# Binder variants against mitochondrial inner membrane protease subunit 2

The target was mitochondrial inner membrane protease subunit 2 from Pancrustacea.

Target sequence: MFLRSGLIRSLLVGIPIGVTFFDSIGYVARVEGVSMQPTLNPADSEGSSDFVYLDRLPLRNFCIDRGDVVSLISPKNPSEVLIKRVVGLEGDLVVTKRYKKPLVRVPKGHCWVEGDNAGRSLDSNEFGPVSLGLLTAKATFILWPLSRFQNLSSADVPAAIYSY

Starting binder sequence: SRRYTMAELREMRDRVLRLYDEGRKEEAYRLADEMLRIGRRHGLIDQWMYEDPEGADRIANILKEKIEYEAERRARGQ

A model of the two together, with the target as the first chain:
Amino acid sequence: MFLRSGLIRSLLVGIPIGVTFFDSIGYVARVEGVSMQPTLNPADSEGSSDFVYLDRLPLRNFCIDRGDVVSLISPKNPSEVLIKRVVGLEGDLVVTKRYKKPLVRVPKGHCWVEGDNAGRSLDSNEFGPVSLGLLTAKATFILWPLSRFQNLSSADVPAAIYSY
Amino acid sequence: SRRYTMAELREMRDRVLRLYDEGRKEEAYRLADEMLRIGRRHGLIDQWMYEDPEGADRIANILKEKIEYEAERRARGQ
């Protein structure tokens, strides 16, 4: 049994307008700080903060991959939310930059995250691997400024991924 | 199907370091990459890192240099 015109109307009426603003799907966030430069908040952005779309659906389906930009609860300060790049996943061998161990195998249920601005980032090089449970969303688009409106997952970022 | 041993992994480490000291950096980078892939695949990395932390540090620094070198080249090529 099929509802031909009813199905089209249900899709077009936008029944879940309110749902899109309730954090179940995603939301727009302002990026503060410099740890993801030059990818986010590049130095030549004239003091403006980037606005990104944070997509929650990939986390619900365990669709986080190396190179993804994610938001996470800070392991050192649970009231802070950080934005970092996933460098390593469970089982990966990571070449660290400033961590106490020069090589780290990422434990089960964890990932390794780094800011693109290595000199100005407090990340896994300081607090080690982070539990996947601390991840809150995947940053998928730069929405503002319009001159850099783009898909983050399709951008070729200069940051090197150095996991095995 | 071939299994690698800790002795063979250490031989790869020494070969990497020799190439690097001879100035053959690109060859050292490639072999260091291969060494870590092989060590991971055969479950040797944890034991090696525990037994030879200084060697692990030297290999990690070579790979860190490779990463910086490739990032610099990418920036110039863009």

All structures and outcomes below were predicted computationally, and none was measured in an experiment.

## Helix 4 and the target's T96 loop

In round 1, the edit K64->R in binder helix 4 was predicted to boost binding greatly. The lysine had hydrogen-bonded to the backbone of target K97. The arginine instead bonded to the backbones of target T96 and Y99 and to the T96 side chain, and lay against T96 and P102. Its branched guanidinium group can donate hydrogen bonds in several directions, which probably suited this loop and outweighed the packing lost by binder L36, W48 and I67. This variant became the working design.

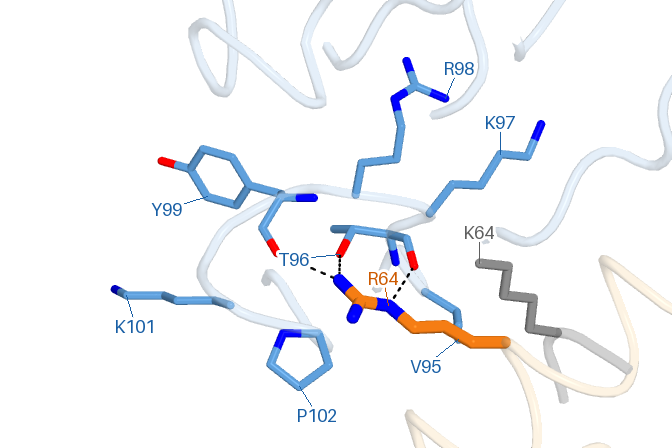
K64->R beside target T96, K97, Y99 and P102, with the old side chain in gray, the new one in orange and target residues in blue. Dashes in these pictures mark polar contacts in a single prediction; the discussion ignores those that don't recur across predictions.

## Helix 2 and the target's C-terminal tail

Round 2 introduced R40->M in helix 2, and the design was predicted to bind better. The arginine had formed a salt bridge with target D92 and hydrogen bonds to the backbones of G91 and Y164, but it sat near the like charge of target R105. Methionine traded these for packing against target L93, R105, Y162 and S163, while binder D33 and L36 switched from target Y164 to Y162. A flexible, neutral chain may have fitted beside R105 more easily than a second guanidinium group. The edit was carried forward with K64->R.

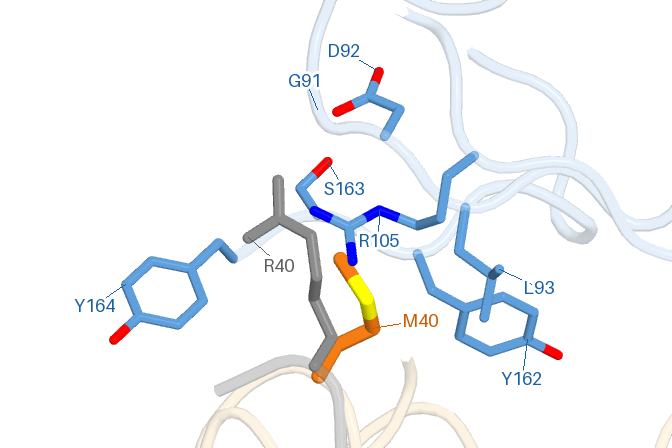
R40->M among target G91, D92, L93, R105 and the tail residues Y162 to Y164.

## Helices 3 and 4 against the target's strands

With A60->V in helix 4, the round 3 design was less likely to bind, by the model. Valine touched target P102 and L103, as alanine had, but the surrounding contacts shifted. Binder L36 lost target L93, binder D57 lost target P102, and binder R64 stopped resting on target T96, although some new packing appeared elsewhere. The branched side chain may have been too large for a close-fitting spot, and A60 was retained.

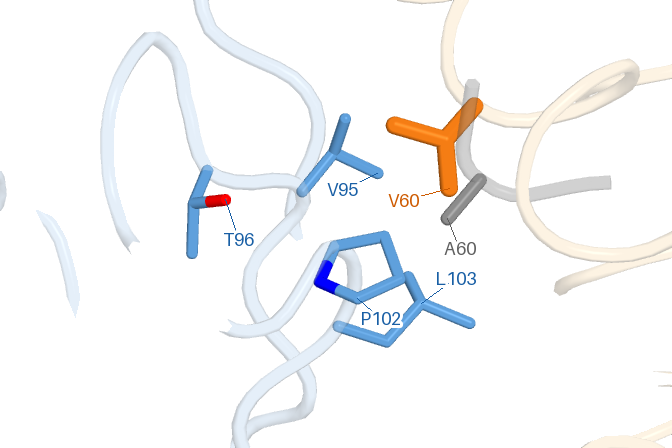
A60->V with target V95, T96, P102 and L103.

Round 4 tested A60->I, which was predicted to diminish binding. Isoleucine reached no target residues beyond alanine's P102 and L103. Binder L36 and D57 again lost their contacts with target L93 and P102, and binder M40 came away from target R105, while binder I67 picked up target K97. The similar losses with valine and isoleucine suggested that extra bulk here disturbed the seating of the binder. The working design was unchanged.

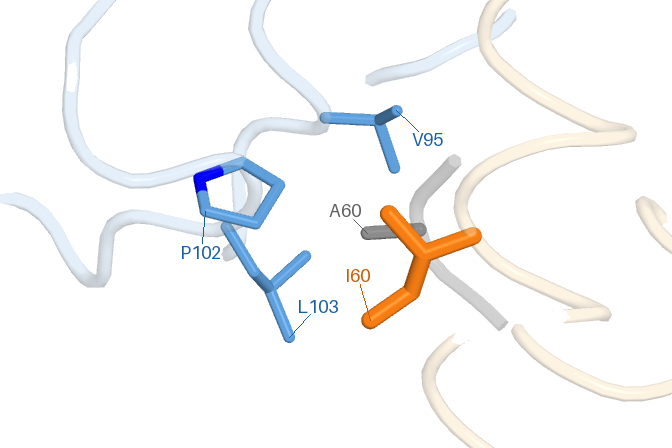
A60->I facing target V95, P102 and L103.

The helix 4 edit L63->I, in round 5, left predicted binding about the same. Both side chains rested on target V95, and no other contact changed. Leucine and isoleucine are equal in size and differ in where they branch, so this hydrophobic contact apparently tolerated either shape. L63 stayed in the working design.

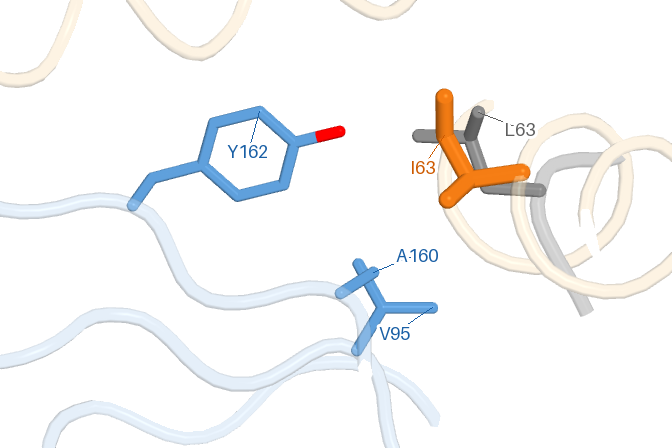
L63->I near target V95, A160 and Y162.

In round 6, the design with I45->L in helix 3 was predicted to bind worse. Isoleucine had packed against L93 on a target strand, whereas leucine only grazed it, and binder L36 lost its own contact with L93. New contacts from binder R37 to target Y162 and from binder M40 to target D92 evidently did not compensate. Unlike position 63, this site seemed sensitive to side-chain shape even at constant size. The edit was dropped.

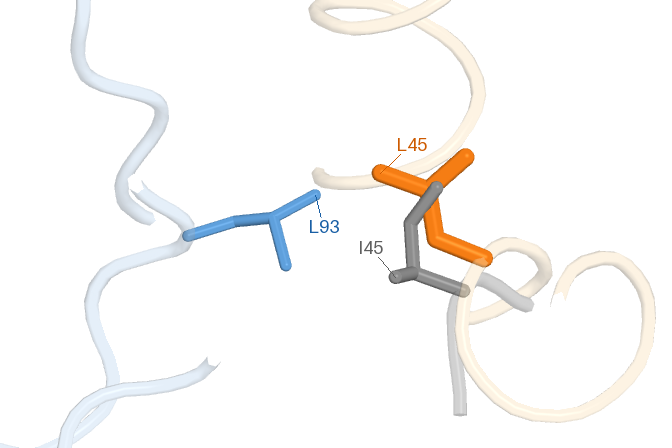
I45->L next to target L93.

## Around target R105 and the tail

Round 7 made the edit M40->Q, and the design was about as likely to bind, by the model. Glutamine gave up methionine's packing on target L93 and R105, kept Y162 and S163, and added Y164. Its amide also hydrogen-bonded to target R105 and to the backbones of G91 and Y162. These polar contacts plausibly balanced the lost packing, indicating that the position did not require a hydrophobic residue. M40 was kept.

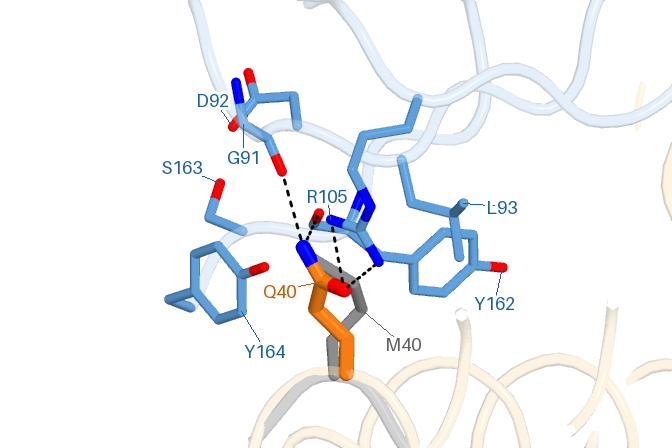
M40->Q with target G91, L93, R105, Y162, S163 and Y164.

Binding was predicted to diminish in round 8, with D33->A in helix 2. The aspartate had both hydrogen-bonded to target Y162 and leaned against it, while alanine made no lasting contact with the target. Binder L36 and I67 gained some packing elsewhere. A methyl group cannot accept a hydrogen bond, so the likely cost was a looser hold on the target's tail. The working design retained D33.

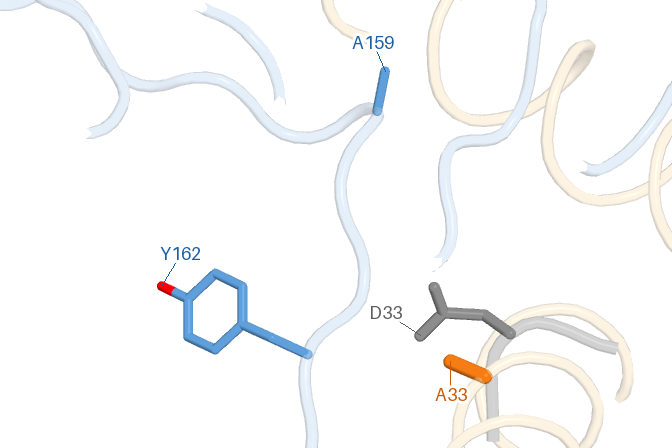
D33->A alongside target A159 and Y162.

Round 9 placed I45->H in helix 3, and the design was predicted to bind much worse. Histidine left target L93 and instead lay against target R105, forming a hydrogen bond with it. Binder L36 also lost L93, and binder M40 lost R105. As with leucine at this position, weaker coverage of L93 accompanied a poorer outcome, and putting a polar ring into a hydrophobic cluster may have added to the penalty. I45 remained.

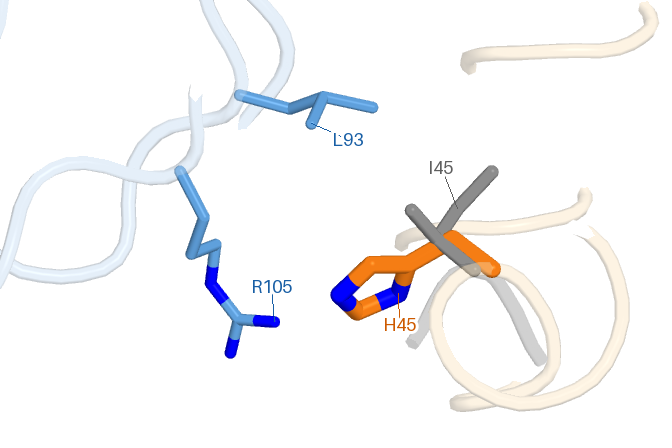
I45->H with target L93 and R105.

In round 10, M40->K made no appreciable difference to predicted binding. In place of methionine's contacts, lysine formed a salt bridge with target D92, bonded to the backbone of target Y164 and packed against that residue. Binder D33 and L36 moved from target Y162 back to Y164. This resembled the arrangement with R40, so neither positive charge nor the choice of tyrosine alone explained why arginine had fared worse; its bulkier head group near target R105 remained a possible cause. The edit was not adopted.

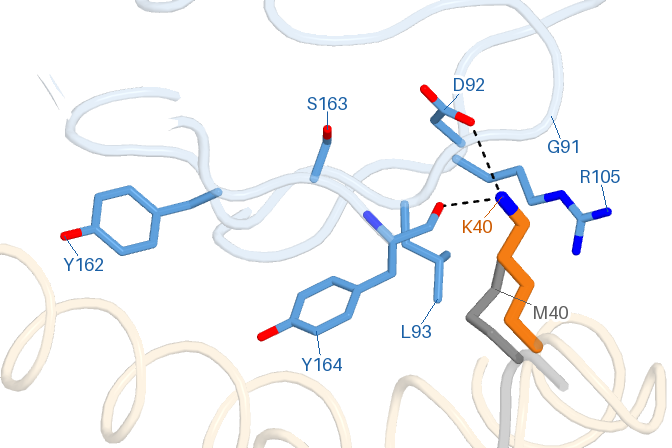
M40->K among target D92, L93, R105, Y162 and Y164.

## Helix 4 along target V95 to L103

The round 11 edit, A60->E, made the design far less likely to bind, by the model. The binder could not be placed on the target with any certainty, so there were no new contacts to interpret. Alanine had sat against the nonpolar target residues P102 and L103. Glutamate presumably combined the excess size suspected for valine and isoleucine with the cost of burying a charge. The working design kept its alanine.

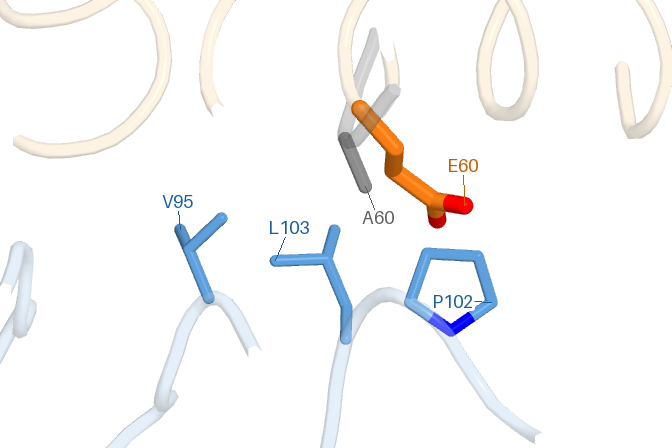
A60->E shown with target V95, P102 and L103.

Round 12 tried R64->V, and the variant was predicted to bind worse. Valine only brushed target V95 and T96, and the arginine's hydrogen bonds to target T96 and Y99 disappeared along with its packing on P102. Binder R37, W48 and I67 gained contacts elsewhere, but a short nonpolar side chain apparently could not replace the arginine's grip on the loop. R64 was retained.

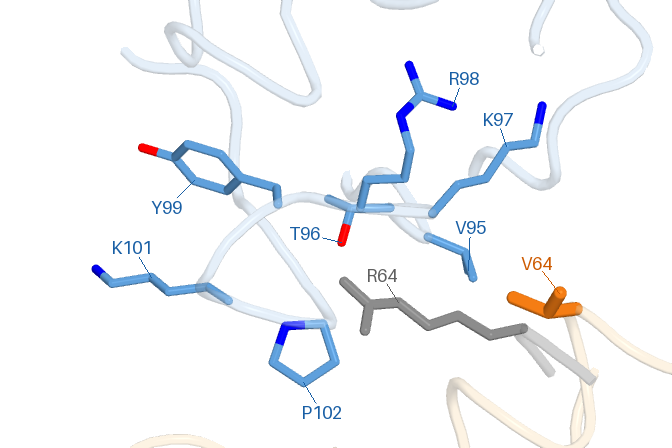
R64->V beside target V95, T96, Y99 and P102.

Predicted binding held about level in round 13, with I67->R in helix 4. Arginine preserved isoleucine's contact with target A160 and added a salt bridge to target E114 and a hydrogen bond to the backbone of V95. Binder R64 also gained a bond to the backbone of target K97. However, the new arginine lay against the positively charged K97, and repulsion or the cost of shedding water may have cancelled the gains. I67 stayed.

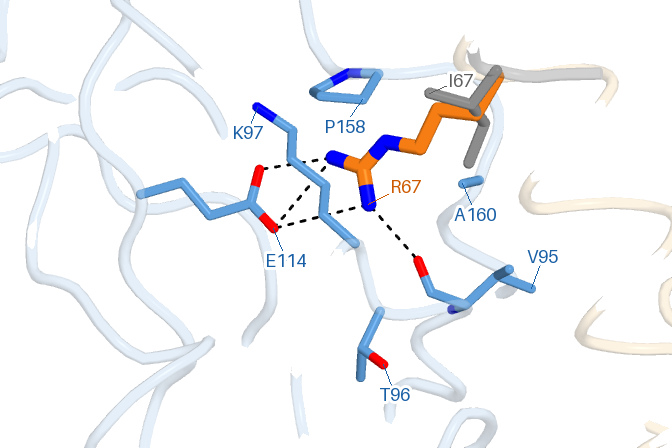
I67->R with target V95, K97, E114 and A160.

In round 14, R64->E was predicted to diminish binding sharply. Glutamate rested on target K97 but made none of the arginine's hydrogen bonds, and binder L36 lost target L93. A carboxylate cannot donate hydrogen bonds to backbone carbonyls and may be repelled by them, which could explain why it fared worse than neutral valine despite the loop's basic residues. The edit was discarded.

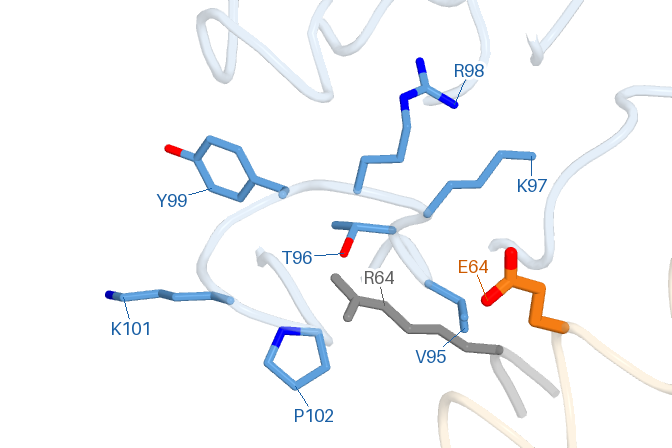
R64->E at the target loop containing T96, K97, R98, Y99 and K101.

## Helix 2 beside the tail tyrosines

With R37->L in helix 2, the round 15 design was predicted to bind about as well as the working design. Arginine had made only glancing contact with target Y162, whereas leucine packed against it. The added contact brought no evident benefit, perhaps because binder D33, L36 and M40 already engaged that tyrosine. R37 was kept.

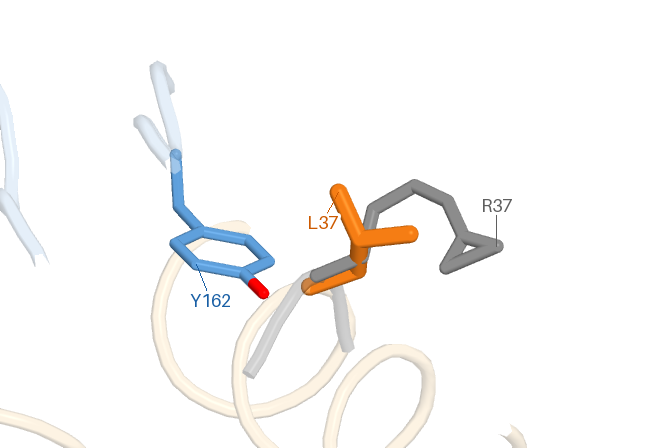
R37->L next to target Y162.

Round 16 tested R41->F in helix 2, which left the design about equally likely to bind, by the model. Both side chains scarcely reached target Y164, and the only other change was a new contact between binder I67 and target V95. Position 41 probably lay too near the rim for the exchange of a charge for an aromatic ring to matter. The edit was not carried forward.

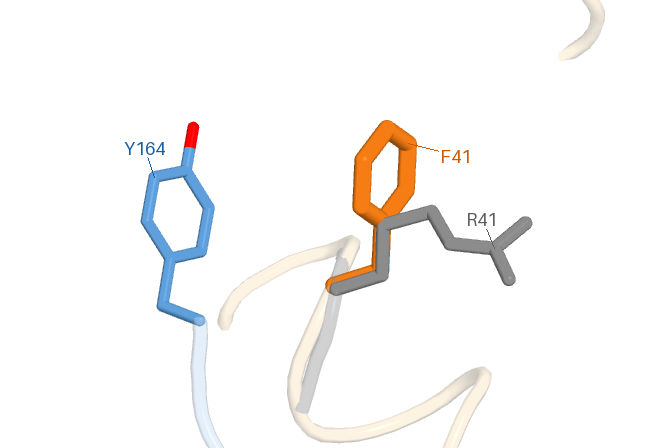
R41->F near target Y164.

## The interface as a whole

The best design in the series carried K64->R and R40->M. It was predicted to bind much better than the starting design, and its interface was modelled with confidence.

Final binder sequence: SRRYTMAELREMRDRVLRLYDEGRKEEAYRLADEMLRIGMRHGLIDQWMYEDPEGADRIANILREKIEYEAERRARGQ

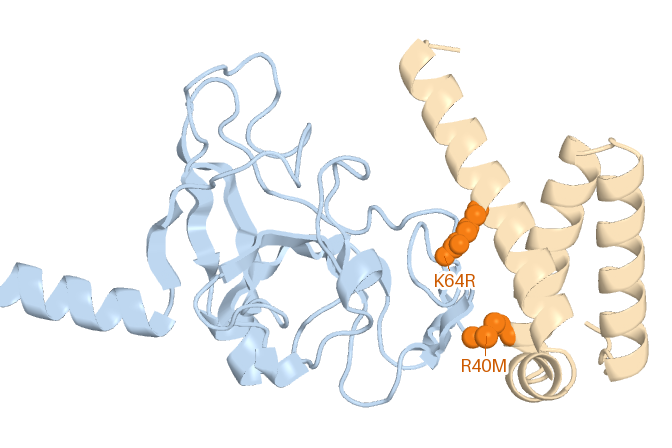
The final complex, with the target in pale blue, the binder in pale orange and the edited side chains M40 and R64 as orange spheres.

The predictions favored a binder that covered the target's hydrophobic strand residues and hydrogen-bonded to the loops beside them. Binder L36, M40 and I45 gathered around target L93, binder M49 and A60 met target L103, and binder L63 covered target V95. Among the side chains tried, the model preferred arginine at 64 to bond with the T96 loop, a small alanine at 60 against P102 and L103, isoleucine at 45 to fit L93, and aspartate at 33 to hold Y162. Binder D46 formed a salt bridge with target R105, though, like L36 and M49, it was never varied.

Other binder positions allowed more freedom. Methionine, glutamine and lysine served similarly at 40, as did leucine and isoleucine at 63, and the edits at 37, 41 and 67 made little difference even when they added contacts. The predictions argued against arginine at 40, larger side chains at 60, replacements at 45 that loosened the packing on target L93, and removal of the hydrogen-bonding groups at 33 or 64. They were especially unfavorable to histidine at 45 and to glutamate at 60 or 64.